# Mutating a minibinder against nascent polypeptide-associated complex protein

The target was nascent polypeptide-associated complex protein, or possibly one domain of it. Its site combined a β-strand available for backbone pairing with an adjacent methionine-rich helical surface.

Target sequence: MLPMNPKQMKKMMKQMGIEMEELDAEEVIIRTSDEELIFRNPNVSKISARGVETFQIVGEYEVVKRPPKISEDDIKLIMEQANVDEETARRALEEAGGDLAEALMKLQE

Starting minibinder, 71 residues: SPKKLAIAHIIPDPDDPSKADIVAVPIPPKLTEDELVKVYEEVRRKVRKKVGGLPDPAIMMSALMELLKRL

Predicted structure:
């Protein structure tokens, strides 16, 4: 297996041109289309090798669901159908969870 | 929801500097030697899948260094 001694490992990494820098990070958010992974006060290391930087993140995280994605085409359709501005159409769609028919019904009460 | 401890690596997309892939593997707060090997190999497998080839030694050495702290 690889070296068991942390000091020897750091020396080997340096000889390979691998540098590590700790970042004092308060939060890391990994945002996907349907969820966010939120790391609070994680250990973040910037790893540099051969001109390329990468990041190692170690910590506890929470998973939070994201609201439904709302398309600009749907917003435009509501603006035209309900005769409202973009902000009003967007809010109505968000409140309706992305459901066009529900958003339109609420706006035309 | 319950918090989970993980080690994650950001893998830059070589064709688009604004994009990156992320590999995340859950880890127990304290590892046995068998668990360390299992987590290390899982990180290696996921990185290999994302890059389509040999994992970057920098990622693998940094992952091993972190896992050894928790042994």

The binder's first strand paired with target Phe55 through Tyr61, while its second helix lay against target Met9, Met13, Met16 and Ile18 and reached Gln56. All structures were computer models, and all binding outcomes were predicted from them rather than measured. Each mutant was made from the best design so far, called the template.

## 1. K4Y

The K4Y form was predicted to grip the target less tightly. Tyrosine, at the start of the first strand, kept lysine's backbone hydrogen bond and packing with target Tyr61 and also reached Val63. These contacts did not explain the decline, and the template stayed unchanged.

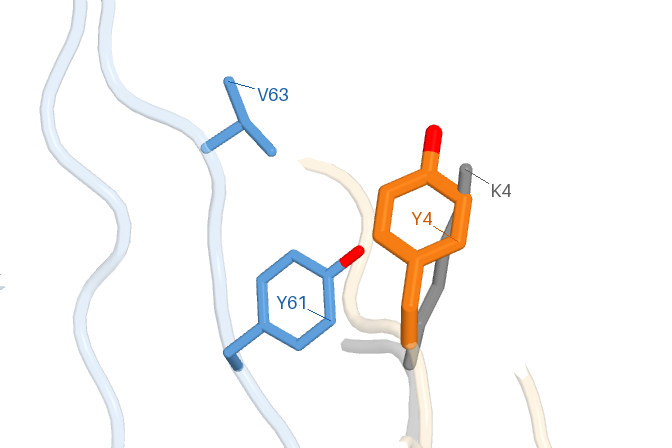
K4Y beside target Tyr61 and Val63, with the old side chain gray, the new one orange and target residues blue. Only one of the repeated predictions is pictured each time, with dashes for its possible hydrogen bonds; a bond that most other predictions lack is treated as absent in the text.

## 2. D56A

The predicted binding verdict for D56A: improved. In the second helix, Asp56 had formed a salt bridge with target Arg50, whereas alanine made no lasting contact. Binder Leu54 now met Arg50, and Ile11 and Pro12 met target Thr54, although binder Ile10 lost a hydrogen bond to Thr54 and binder Met61 left target Met9. The new packing may have outweighed the salt bridge, since exposed charge pairs often contribute little. D56A was carried forward.

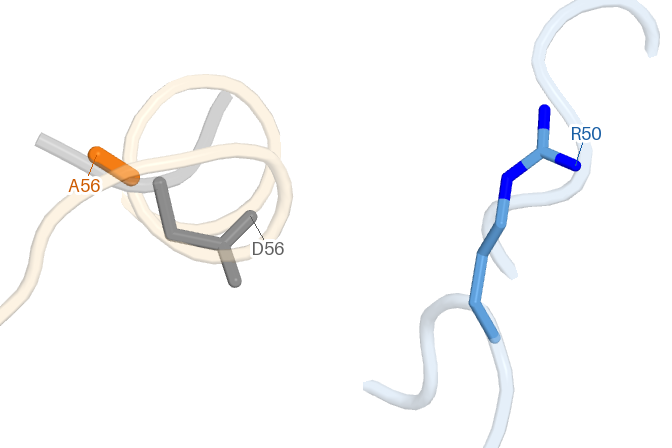
D56A shown with target Arg50.

## 3. K4Y and A8I

Modelled binding after K4Y and A8I improved. In the first strand, Ile8 kept alanine's backbone bond to target Ile57 and extended onto Ile30 and Phe39, a hydrophobic patch suited to a larger aliphatic group. Binder Tyr4 again reached target Val63. Because K4Y alone had hurt the earlier template, A8I was the likelier source of the gain. Both mutations entered the template.

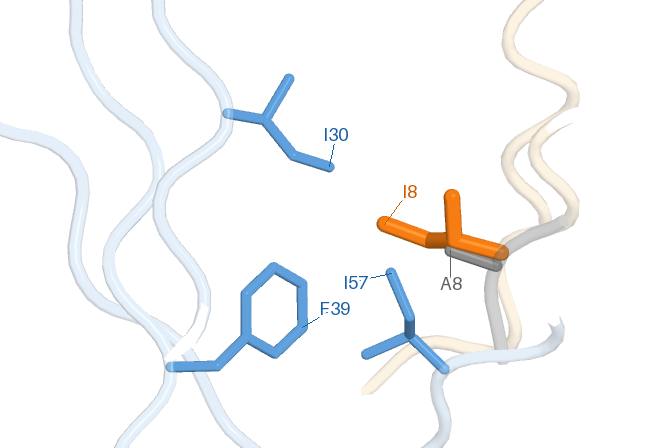
A8I with target Ile30, Phe39 and Ile57.

## 4. P12L and V51P

One would expect the P12L/V51P mutant to bind more weakly than the template. Leucine has the backbone NH that proline lacks, and at strand position 12 it formed a backbone bond with target Glu53 but left Val52. Binder loop position 51 made no stable contact either way, yet nearby Leu54 exchanged target Ile18 and Arg50 for Ile47 and Val52, possibly a poorer fit. Neither mutation was kept.

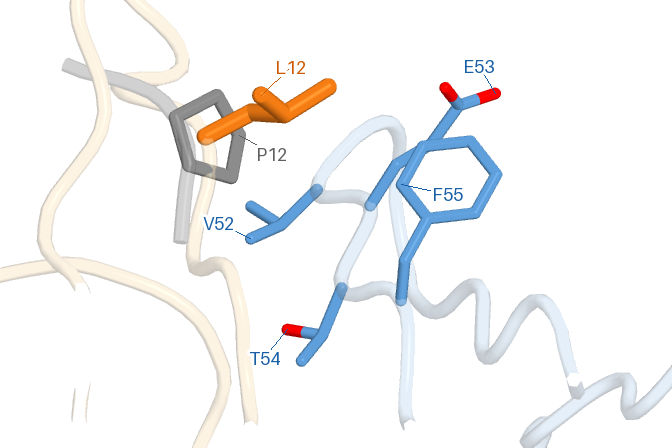
P12L alongside target Val52, Glu53, Thr54 and Phe55.

## 5. K3L and A6K

As a result of K3L and A6K, much predicted affinity was lost. Binder Lys3 had rested on target Glu62, while leucine only grazed Glu60. In the strand, Lys6 hydrogen-bonded to target Tyr61 but lacked alanine's backbone bond to Gly59, and binder Tyr4 lost its backbone bond to Tyr61. This end of the pairing apparently loosened, perhaps from crowding by the long lysine. The mutant was dropped.

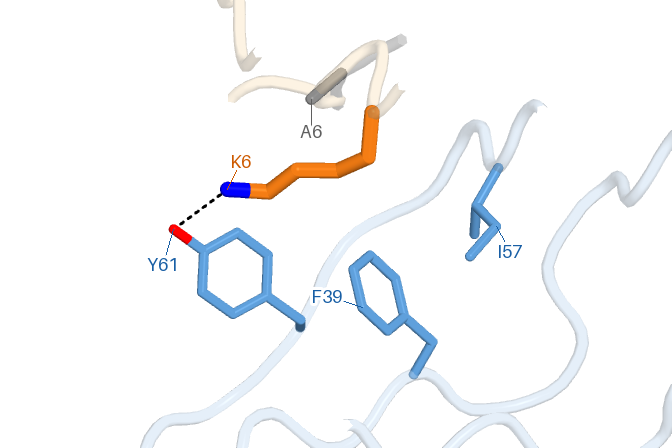
A6K near target Phe39, Ile57 and Tyr61, with the old binder laid onto the new pose.

## 6. K3Y, I10L and E66D

The K3Y/I10L/E66D form was predicted to grip far less tightly. In the template, Lys3 had contacted target Glu62, Ile10 had packed against target Phe55 and Ile57, and helix residue Glu66 had engaged target Asn43 and Val58. The mutant could not be placed reliably, so no new contacts were available to explain the loss. It was discarded.

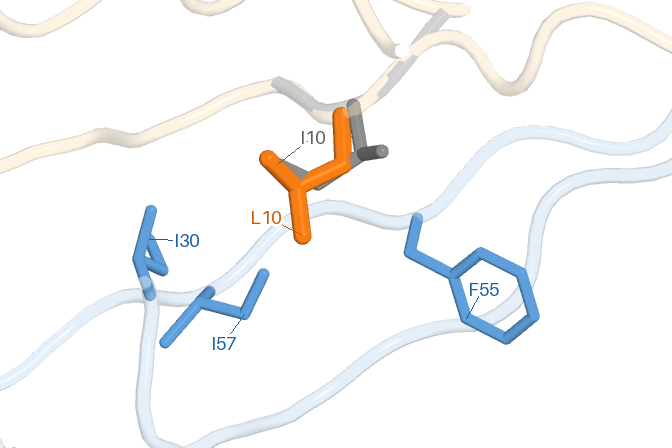
I10L with target Ile30, Phe55 and Ile57.

## 7. H9N

The predicted binding verdict for H9N: steady. Midway along the strand, asparagine preserved histidine's hydrogen bond to target Gln56 but not its packing, and binder Ile59 gained a backbone hydrogen bond to Gln56. A small polar side chain seemed sufficient here. The template kept His9.

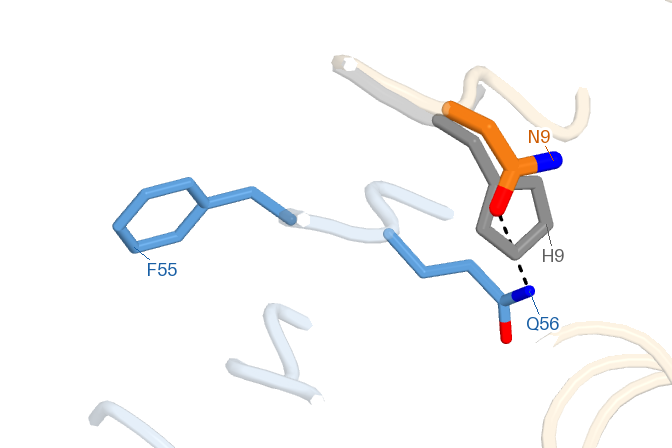
H9N next to target Phe55 and Gln56.

## 8. L5V, Y40F and R70L

Computed binding after L5V, Y40F and R70L deteriorated sharply. Strand residue Val5 retained target Glu60 but no longer reached Gly59, and Leu70 in the second helix scarcely met target Val58, where arginine had packed. Position 40, in the first helix, had no regular target contact in either form. These modest changes did not account for so large a loss, and none was retained.

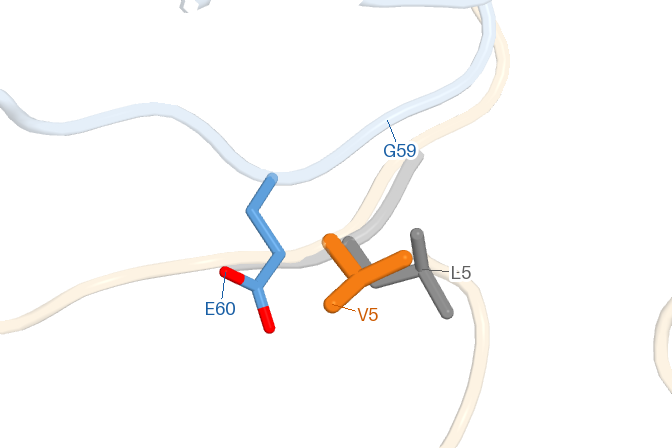
L5V beside target Gly59 and Glu60.

## 9. V51P

One would expect the V51P mutant to bind more weakly than the template. Neither loop residue held the target, but binder Leu54 lost target Ile18 and Arg50, as in mutant 4, and binder Arg70 lost target Val58. Proline's restricted backbone may have disturbed how the loop positioned the second helix. Val51 stayed.

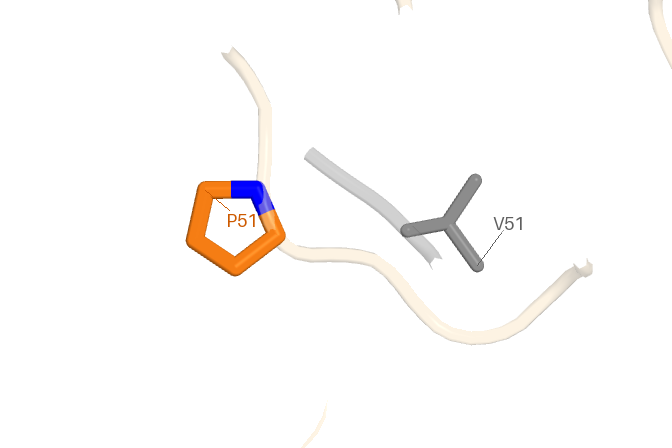
V51P, with no target residue close enough to be drawn.

## 10. H9V

As a result of H9V, predicted affinity fell steeply. Valine's side chain cannot hydrogen-bond, and it only brushed target Phe55 and Gln56. Since asparagine had given up packing without penalty, the missing hydrogen bond to Gln56 was the probable cause. The template was unchanged.

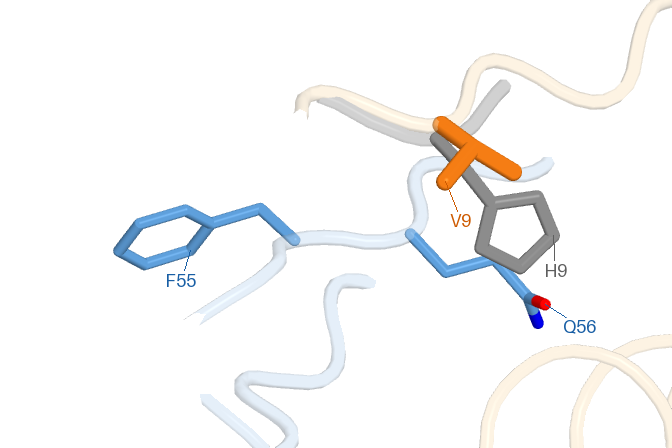
H9V next to target Phe55 and Gln56.

## 11. L5F and E66T

The L5F/E66T form was modelled as gripping far less tightly. Binder Phe5 added contact with target Val58. Binder Thr66 escaped glutamate's proximity to the like-charged target Glu22, but traded Asn43 and Val58 for Gln56, which lost its bond to the backbone of binder Ala63. Disturbing this polar network may have been costly, although neither mutation was tested alone. Both were dropped.

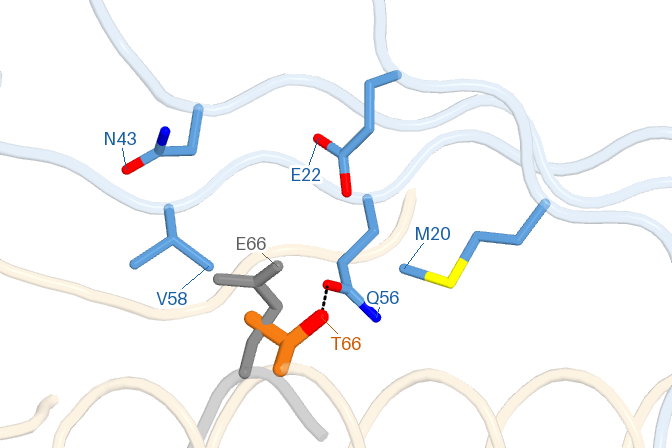
E66T among target Met20, Glu22, Asn43, Gln56 and Val58.

## 12. L5A

The predicted binding verdict for L5A: steady. Alanine still touched target Glu60 but lost Gly59, and binder Arg70 left target Val58. Leucine's bulk therefore seemed dispensable, and the similar contact losses in mutant 8 looked insufficient to explain that result. Leu5 remained.

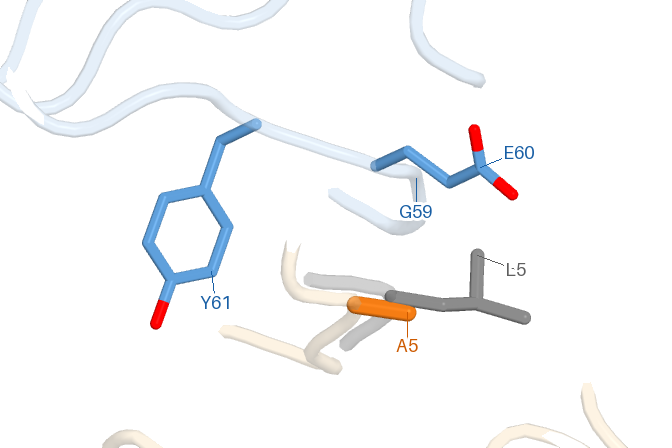
L5A beside target Gly59, Glu60 and Tyr61.

## 13. I8V, I10E and L54A

Modelled binding after I8V, I10E and L54A deteriorated greatly. Binder Val8 lost target Ile30 and Phe39, while binder Glu10 and Ala54 made no persistent contacts. The strand slipped by two residues, pairing Val8 with target Phe55 and Tyr4 with target Gly59. Shrinking hydrophobic anchors while placing a charge against a nonpolar patch plausibly destabilized the original register. The mutant was discarded.

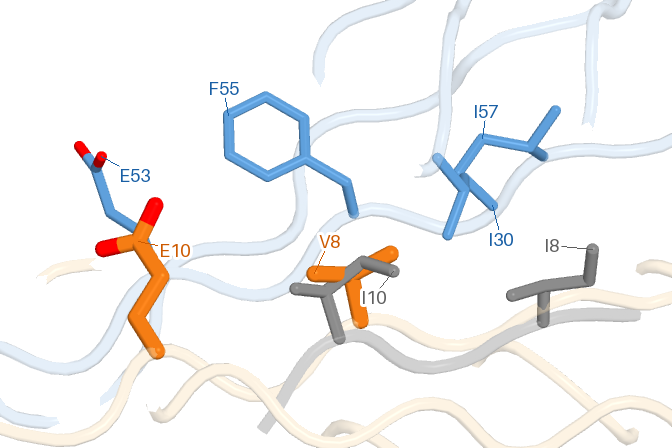
I8V and I10E with target Ile30, Glu53, Phe55 and Ile57, the old binder laid onto the new pose.

## 14. Y4K, H9N and P57L

One would expect the Y4K/H9N/P57L mutant to bind more tightly than the template. The restored Lys4 held target Tyr61 while releasing Val63, and binder Asn9 maintained the bond to target Gln56. In the second helix, Leu57 settled against target Met16, a suitable nonpolar partner that the template's proline had not engaged. H9N alone had been neutral, pointing to Y4K, P57L or the combination. All three were carried forward.

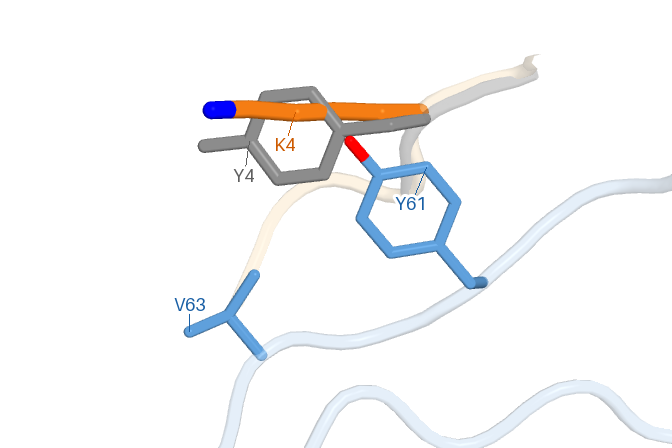
Y4K beside target Tyr61 and Val63.

## 15. I22L

As a result of I22L, predicted affinity was neither gained nor lost. From the second strand, leucine rested on target Ile30, which isoleucine had only skimmed. Binder Ile8 already covered that residue, perhaps leaving little to gain. The template kept Ile22.

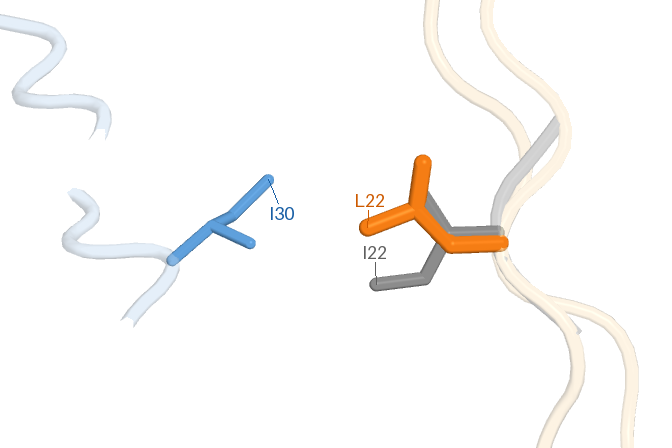
I22L near target Ile30.

## 16. P12L, L57M and R70F

The P12L/L57M/R70F form was predicted to grip about as tightly as the template. Binder Leu12 gained a backbone bond to target Glu53 but lost Val52 and Thr54. Binder Met57 made only glancing contact with target Met16, and Phe70 replaced arginine against target Val58. Gains and losses may have cancelled, and the mutations were not adopted.

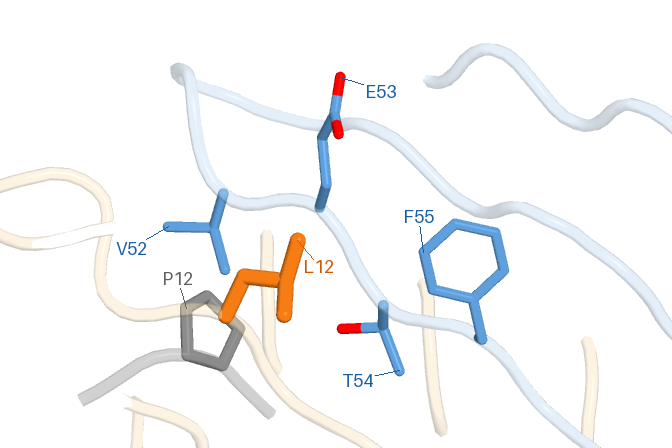
P12L with target Val52, Glu53, Thr54 and Phe55.

## The final design

Mutant 14 was the best overall, with far better predicted binding than the start and a confidently modelled interface. Its net mutations were A8I, H9N, D56A and P57L.

Final sequence: SPKKLAIINIIPDPDDPSKADIVAVPIPPKLTEDELVKVYEEVRRKVRKKVGGLPALAIMMSALMELLKRL

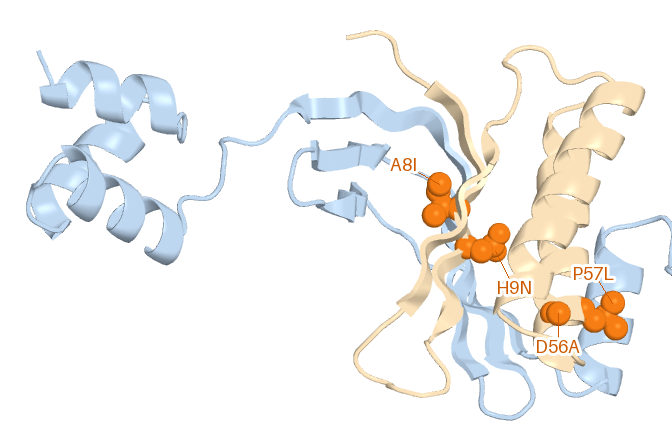
The final complex, target pale blue and binder pale orange, with side chains that differ from the start as orange spheres.

## What this target wants

The predictions favored a binder strand paired in register with target Phe55 through Tyr61, through binder positions 4, 6, 8 and 10. The best strand had lysine at 4, a small alanine at 6, and isoleucines at 8 and 10 covering target Ile30, Phe39, Phe55 and Ile57. Position 9 called for a hydrogen-bonding partner for target Gln56, either histidine or asparagine, while position 5 tolerated alanine.

In the second helix, the predictions favored alanine over aspartate at 56. The best design placed nonpolar Leu54, Leu57, Met61 and Met65 against the target's methionine-rich surface, with Ser62 and Glu66 bonding to target Gln56 and Asn43, respectively.

Single mutations argued against tyrosine at binder position 4, valine at 9 and proline at 51. Lysine at 6, glutamate at 10 and shorter side chains at 54 or 66 also looked unfavorable, though they were seen only in combinations.